# Shaping a minibinder against a bacterial NUDIX hydrolase

The target is a bacterial NUDIX hydrolase, from a family of enzymes that cleave nucleoside diphosphate derivatives. The site spans strands, loops and part of a helix, mixing histidines with hydrophobic and charged side chains.

The target sequence: MSLYDDAVLVLKGYEGQDELRQAYLDHLAAHSDGMWKACQDGHITASALVIDPERGRVLLTLHKKLRMWLQMGGHCEPDDATVAQAALREATEESGIAGLTLLSGGPVRLDRHHTPCAWHLDVQYAAVAPGGAVEAISDESLDLRWFAYDEVADVADESVVRLLDATRARL

The starting binder, 85 residues long: QNPGFGLPLSDQKIQLKKFIMYIGLDPDFKFDEAEFRKFLQIGFGGVNLTVADFEEVKSQLDEEFIKEYSDAFKAMKEFFKELEQ

Modelled complex:
Amino acid sequence: MSLYDDAVLVLKGYEGQDELRQAYLDHLAAHSDGMWKACQDGHITASALVIDPERGRVLLTLHKKLRMWLQMGGHCEPDDATVAQAALREATEESGIAGLTLLSGGPVRLDRHHTPCAWHLDVQYAAVAPGGAVEAISDESLDLRWFAYDEVADVADESVVRLLDATRARL
Amino acid sequence: QNPGFGLPLSDQKIQLKKFIMYIGLDPDFKFDEAEFRKFLQIGFGGVNLTVADFEEVKSQLDEEFIKEYSDAFKAMKEFFKELEQ
């Protein structure tokens, strides 16, 4: 099963945001390369919010140029077998945490946004950190920090807050 | 078609902020005015944003980031001025 086929199955099973979900499906139907950065009309991206639900915390990464706290994520790669694996790979690489597991039930949110290179059709997961997790700085991130859930609105953009709210609704 | 068309103004501002943020997030980003204006037109050519809305979003961003990408910010301001006409 291709990454493309996985994305279609994931979106067909996703509950909520019906109009946006259908727009993702229509986009993939119109663009056979819609999983890849080369598709300038738009392409799927994968991200994960890393959480520690036992302590009510979320792990965010500071982007030095933007001076903003963000969730983890990026483009799919040829070796990703599923969209979930792409999200988990990005979260693992950026957090340095071994043993992250995705929250069951598939993506928690879809978020589409336009960039200077394409539309990004982001598929957003939640990843649970094991108890006592130790974060590390990855080559792609300069800073990592745990925030209490109620602190996130003070340090992150509204899109991260919406992702956190969707994640908490699934806990 | 422009997926942002018809969104509430607050959502259009969120989309603009995300567009700008990806200038800094994309390690492959290279400013080329013609290509950048093409993507501005694709993303924002049908929205109700004004120059004032753009300046509001810009004010939320780090000043060193704005300085580093000054050509892109100039192109965006010119784009929204033209759009208001």
């Amino acid at each position: 099963m291709s990454l493309y086929d996985d994305a279609v199955l994931v979106l067909k099973g996703y509950e909520g945001q019906d109009e946006l979900r259908q727009a993702y499906l229509d986009h993939l139907a119109a663009h056979s390369d819609g999983m890849w950065k080369a598709c300038q009309d738009g392409h799927i991206t994968a991200s994960a919010l890393v959480i520690d639900p036992e302590r009510g915390r979320v792990l965010l990464t500071l982007h030095k140029k933007l001076r903003m706290w963000l969730q983890m994520g990026g483009h799919c790669e040829p070796d990703d077998a599923t969209v979930a694996q792409a999200a988990l790979r990005e979260a693992t690489e950026e957090s340095g945490i071994a043993g992250l597991t995705l929250l069951s039930g598939g993506p928690v949110r879809l978020d589409r946004h336009h960039t200077p290179c394409a539309w990004h059709l982001d598929v957003q997961y939640a990843a649970v950190a094991p108890g006592g997790a130790v974060e590390a700085i990855s080559d792609e991130s300069l800073d990592l920090r745990w925030f209490a859930y109620d602190e996130v609105a003070d340090v992150a953009d509204e899109s991260v807050v919406r992702l956190l709210d969707a994640t908490r609704a699934r806990l | 078609q422009n997926p942002g068309f018809g969104l509430p103004l607050s959502d259009q501002k969120i989309q603009l902020k995300k567009f700008i943020m990806y200038i800094g997030l994309d390690p492959d980003f290279k400013f080329d005015e013609a290509e950048f204006r093409k993507f501005l037109q694709i993303g924002f050519g049908g929205v109700n944003l004004t120059v004032a809305d753009f300046e509001e979003v810009k004010s939320q961003l780090d000043e060193e980031f704005i300085k580093e990408y000054s050509d892109a910010f100039k192109a965006m301001k010119e784009f929204f001025k033209e759009l208001e006409q």

The binder's first helix lies across the target's Asp111 to Pro116 stretch and reaches a hydrophobic patch around Leu66 and Met68. Its second and fourth helices add further contacts.

Every structure and binding effect here is computed by a prediction model rather than measured. Each design is made from, and compared with, the parent sequence, meaning the best so far. Substitutions carry forward only when a design improves on it.

1. In the binder's first helix, Ile14 rests against the target's Glu158. Is predicted binding tighter or looser after Ile14Leu? Looser. The model can no longer place the binder with confidence, so there are no new contacts to read. Leucine is the same size but branches differently, which suggests that shape matters in this setting.

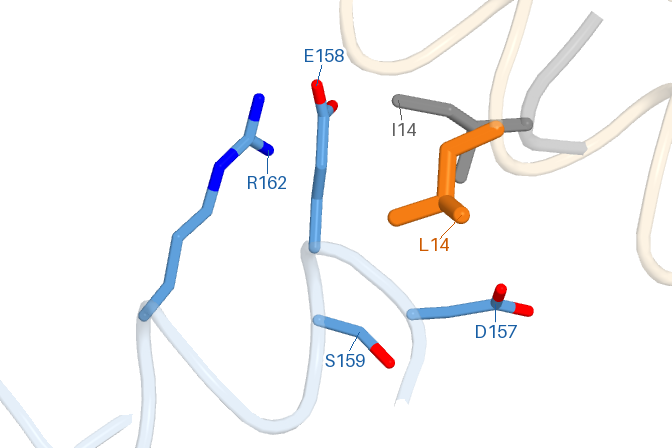
Ile14Leu, with the old side chain in gray, the new one in orange, and target residues including Glu158 and Arg162 in blue. Here and below, any dashes link polar atoms that lie close in one sampled model; some don't hold up in repeat predictions, and the text doesn't count them.

2. On the same helix, Lys17 lies against the target's Met68. Does Lys17Tyr favour predicted binding or disfavour it? Disfavours it. No dependable complex emerges. Lysine's flexible carbon chain may settle beside the methionine in a way that a rigid ring cannot.

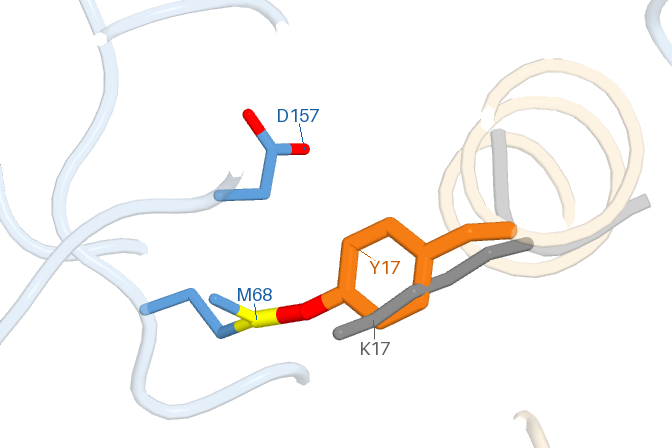
Lys17Tyr beside the target's Met68 and Asp157.

3. Further along, the binder's Phe19 covers the target's His114, Thr115 and Pro116, while Ile23 only grazes that proline. How is modelled binding affected by Phe19Val + Ile23Ala? Negatively. The binder's placement becomes uncertain. Losing the broad aromatic contact is the likelier cause, though both side chains shrink at once.

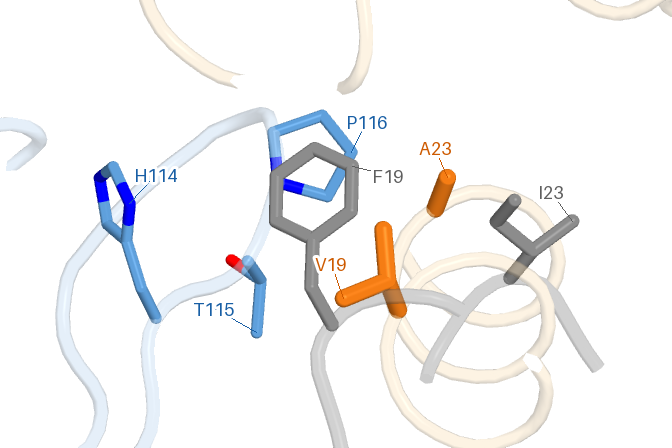
Phe19Val + Ile23Ala with the target's His114, Thr115 and Pro116.

4. The first helix also supplies Asp11, which forms a salt bridge with the target's Arg162, and Met21, which touches the target's Leu66 and Met68. If we make Asp11Asn + Met21Glu, do we lose affinity? Yes, predicted affinity falls. The model finds no convincing arrangement. Removing a paired charge and putting a charge against a hydrophobic patch could each be costly.

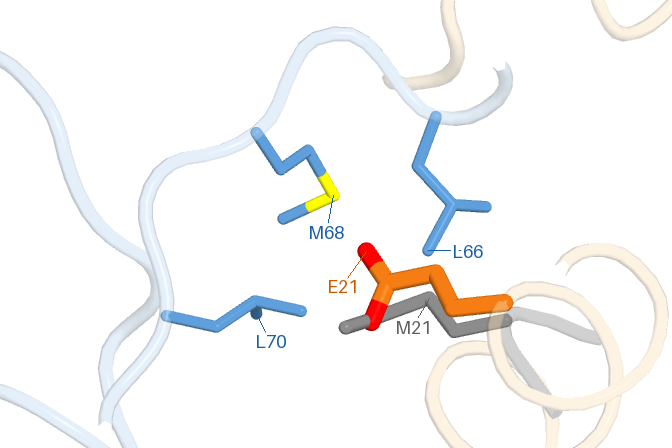
Met21Glu, laid onto the earlier design's pose, near the target's Leu66, Met68 and Leu70.

5. The binder's Tyr22, in the first helix, sits against the target's His113, Thr115 and His120 and hydrogen bonds to His113. Ile42, in the second, meets the target's His114. Tighter or looser after Tyr22Phe + Ile42Val? Neither, really, in the prediction. Both replacements keep their packing partners, and the hydrogen bond disappears, so the tyrosine hydroxyl seems dispensable.

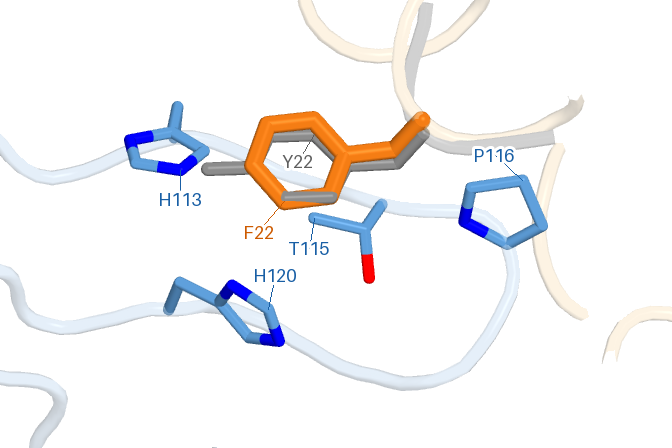
Tyr22Phe among the target's His113, Thr115, Pro116 and His120.

6. Lys18, in the binder's first helix, pairs with the target's Asp111 and leans on its His113. Does Lys18Asn favour modelled binding or disfavour it? Neither, it seems. Asparagine keeps the histidine contact but gives up the salt bridge, and another, from the binder's Asp62 to the target's Arg67, also goes. Such pairs may add little when water competes for their charges.

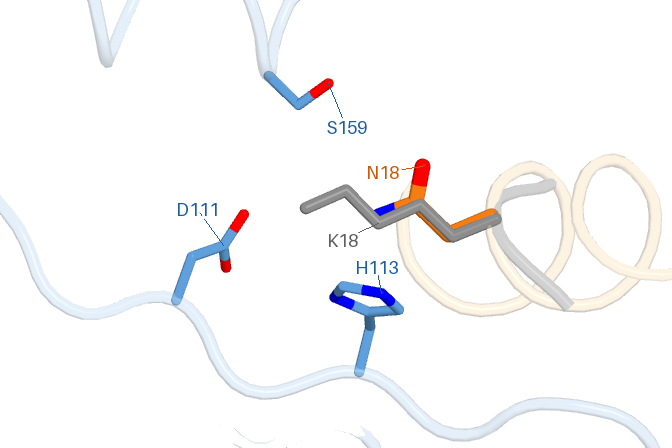
Lys18Asn near the target's Asp111, His113 and Ser159.

7. The binder's Tyr22 contacts the target's His113, Thr115 and His120, while Phe65, in the fourth helix, rests on the target's Lys65 and Leu66. How is predicted binding affected by Tyr22Val + Phe65Asp? Negatively. The complex is too uncertain to interpret. Aspartate is probably a poor neighbour for leucine, but the valine may share the blame.

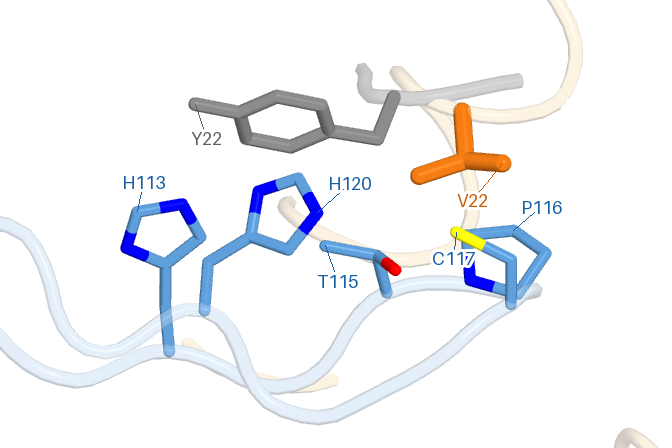
Tyr22Val, laid onto the earlier design's pose, with target residues including His113, Thr115 and His120.

8. The binder's Met21 faces the target's Leu66 and Met68, and neighbouring Tyr22 faces the target's His113, Thr115 and His120. If we make Met21Leu + Tyr22Leu, do we lose affinity? Yes, computed affinity falls. No reliable placement remains. Both replacements are hydrophobic, so the trouble may be leucine's branched shape at either position.

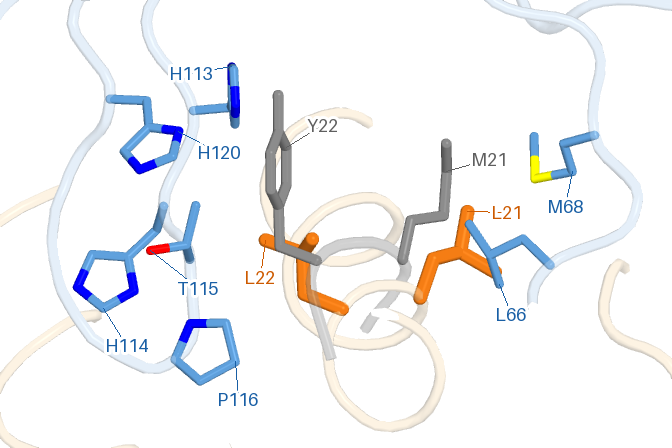
Met21Leu + Tyr22Leu with target residues including Leu66, Met68, His113 and Thr115.

9. In the binder's second helix, Phe39 touches the target's Pro116 and Cys117, and its backbone hydrogen bonds to the target's His114. Is predicted binding tighter or looser after Phe39His? Tighter, and this becomes the parent sequence. Histidine keeps both packing partners while nestling against His114 and hydrogen bonding to it through its side chain. A polar ring plausibly suits this partly polar surface. Elsewhere, binder Ile42 reaches target Trp119, binder Met21 leaves target Met68, and binder Asp62 loses its salt bridge.

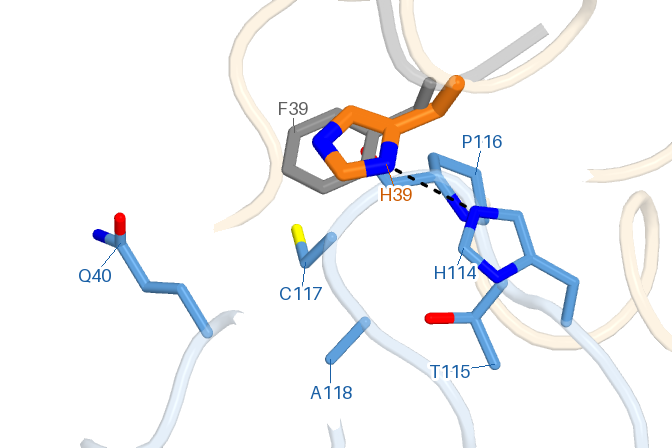
Phe39His with target residues including His114, Pro116 and Cys117.

10. The binder's Phe19 still covers the target's His114 to Pro116, while Tyr22 now rests on the target's Thr115 and His120. Does Phe19Trp + Tyr22Arg favour predicted binding or disfavour it? Disfavours it strongly. The model cannot settle on a complex. A larger ring and a long, charged side chain may crowd this stretch, though their effects cannot be separated.

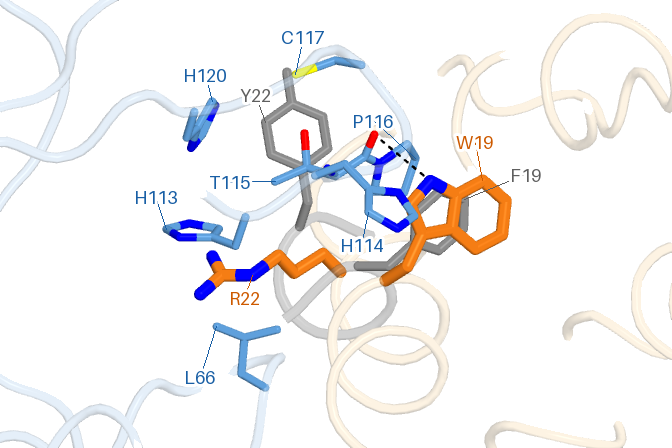
Phe19Trp + Tyr22Arg with target residues including His114, Thr115, Pro116 and His120.

11. The binder's Lys18 meets the target's Asp111 and His113, a turn away from where Tyr22 meets the target's Thr115 and His120. How is modelled binding affected by Lys18Arg + Tyr22Ser? It isn't, really. Arginine keeps the salt bridge, hydrogen bonds to His113 and reaches the target's Ser159, while serine retains only Thr115. Gains and losses may cancel, or the large ring may simply contribute little.

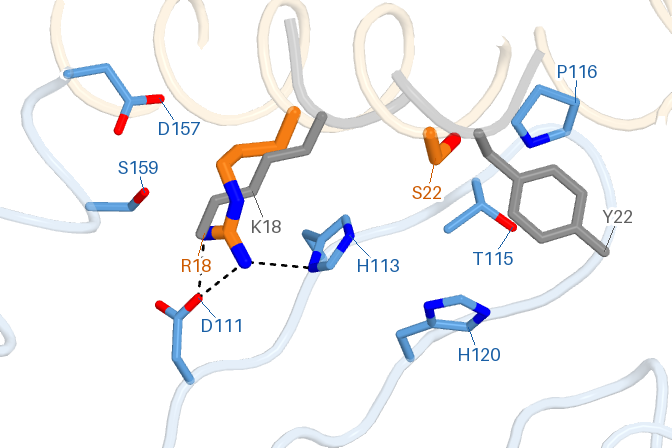
Lys18Arg + Tyr22Ser with target residues including Asp111, His113, Thr115 and Ser159.

12. Gly4, in the binder's opening loop, has no consistent partner, whereas Tyr22 lies against the target's Thr115 and His120. If we make Gly4Asn + Tyr22Gly, do we lose affinity? No, the predicted gain is large, and both enter the parent sequence. Asn4 only brushes the target's Trp119, and Gly22 its Thr115 and Pro116. Binder Leu25 and Asp62 pick up contacts with target Leu66 and Arg67, respectively. These modest changes hardly explain the gain. Removing the ring may let the helix seat better, but neither substitution is tested alone.

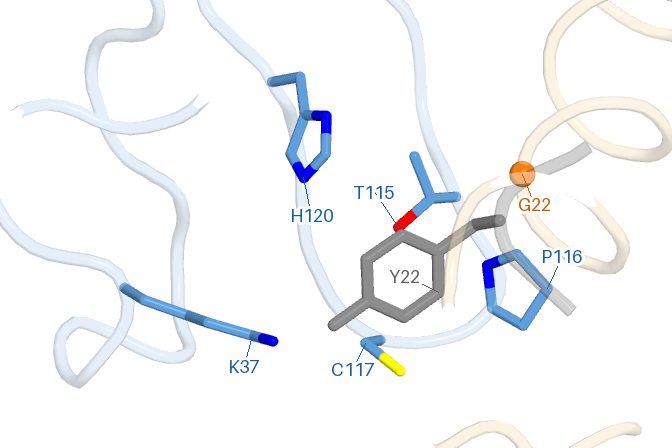
Tyr22Gly with target residues including Thr115, Pro116 and His120.

13. The binder's Lys18 still contacts the target's Asp111 and His113, and Ile23 skims the target's Pro116. Is modelled binding tighter or looser after Lys18Tyr + Ile23Trp? Much looser. Tyrosine hydrogen bonds to the target's Ser159, tryptophan presses on Pro116, and the helix gains contacts with the target's Asp157 and Leu66. The Asp111 salt bridge goes, as does binder Asp62's contact with target Arg67. Since Lys18Asn shed that bridge harmlessly, added bulk shifting the helix seems the likelier cause.

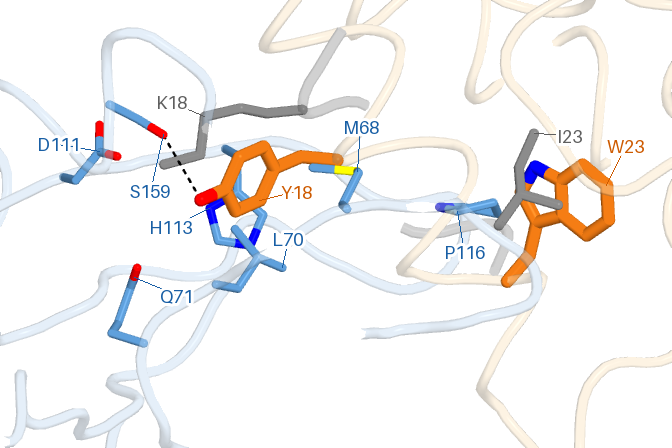
Lys18Tyr + Ile23Trp with target residues including Asp111, His113, Pro116 and Ser159.

14. The binder's Ile14 touches the target's Glu158, and Asp62, in a binder loop, touches the target's Arg67. Does Ile14Leu + Asp62Pro favour predicted binding or disfavour it? Favours it, and both join the parent sequence. Leucine keeps Glu158, proline meets the target's Leu66 as well as Arg67, and binder Glu64 forms a salt bridge with that arginine. Proline may steady the loop. Ile14Leu alone was harmful, which points towards the proline, although that was in a different parent sequence.

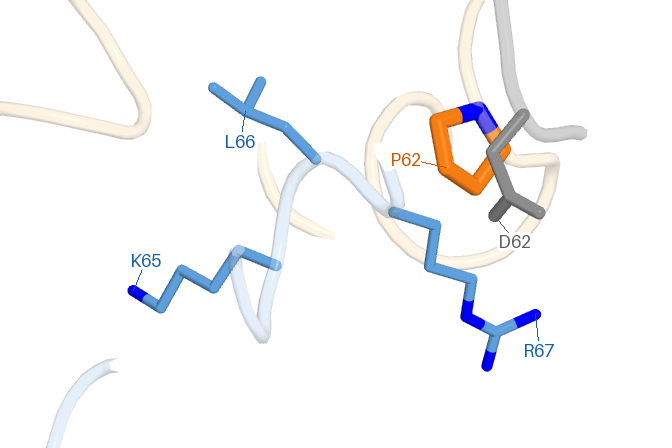
Asp62Pro beside the target's Lys65, Leu66 and Arg67.

15. Leu25 ends the binder's first helix against the target's His63 and Leu66, while binder His39 hydrogen bonds to the target's His114 and Pro116 backbone. How is predicted binding affected by Leu25His + His39Tyr? Very negatively. His25 adds a hydrogen bond to His63, but Tyr39 loses those that histidine made. The binder's Asp26 and Asp28 also lose their salt bridges to the target's Lys37. Tyrosine may be too long for histidine's place, though either substitution could contribute.

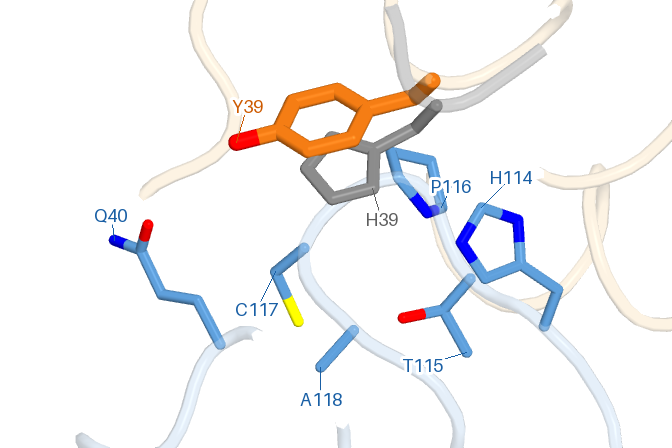
His39Tyr with target residues including His114, Pro116 and Cys117.

16. Leu61, in a binder loop, only just reaches the target's Leu66 and Met68. If we make Leu61Phe, do we lose affinity? No, predicted affinity is kept, and the parent sequence stays as it is. The ring makes fuller contact with both, but binder Glu64 loses its salt bridge to target Arg67, perhaps cancelling the benefit.

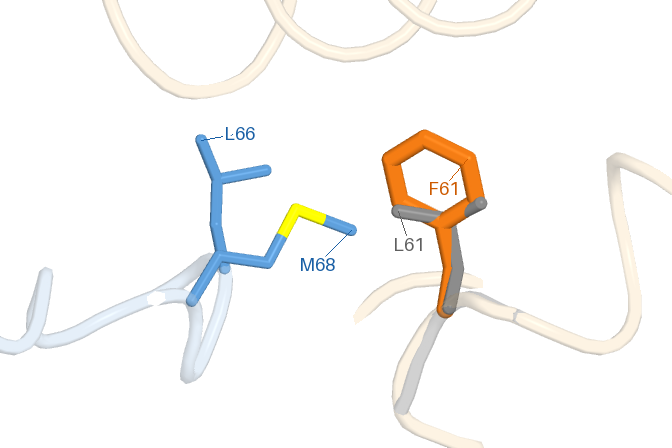
Leu61Phe beside the target's Leu66 and Met68.

The best of the series is design 14, carrying Gly4Asn + Ile14Leu + Tyr22Gly + Phe39His + Asp62Pro. It is predicted to bind far better than the starting binder, and its interface is modelled with confidence.

Its sequence: QNPNFGLPLSDQKLQLKKFIMGIGLDPDFKFDEAEFRKHLQIGFGGVNLTVADFEEVKSQLPEEFIKEYSDAFKAMKEFFKELEQ

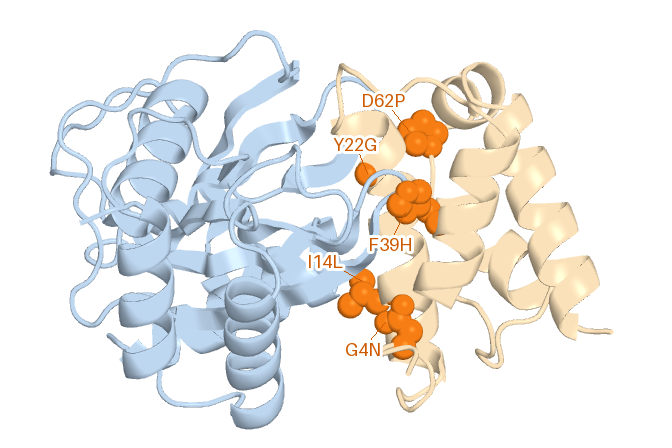
The whole final complex, with the target in pale blue, the binder in pale orange, and side chains that differ from the start as orange spheres.

So what does this target want? Along its His114 to Cys117 stretch, the predictions favour a binder with phenylalanine at 19 and a compact, hydrogen-bonding histidine at 39. Around the target's Leu66, they favour hydrophobic cover from the binder's Met21, Leu25, Pro62 and Phe65, with flexible Lys17 nearby. Binder position 22 needs no large side chain, and does best as glycine alongside Asn4.

The best design also sets acidic residues against the target's Lys37, Lys65, Arg67 and Arg162, although not every salt bridge appears essential. The predictions caution against acids at binder positions 21 and 65, and against bigger aromatic groups at 17, 18, 19, 23 and 39, mostly on the evidence of paired substitutions. Overall, they favour side chains that fit the surface over those that merely touch more of it.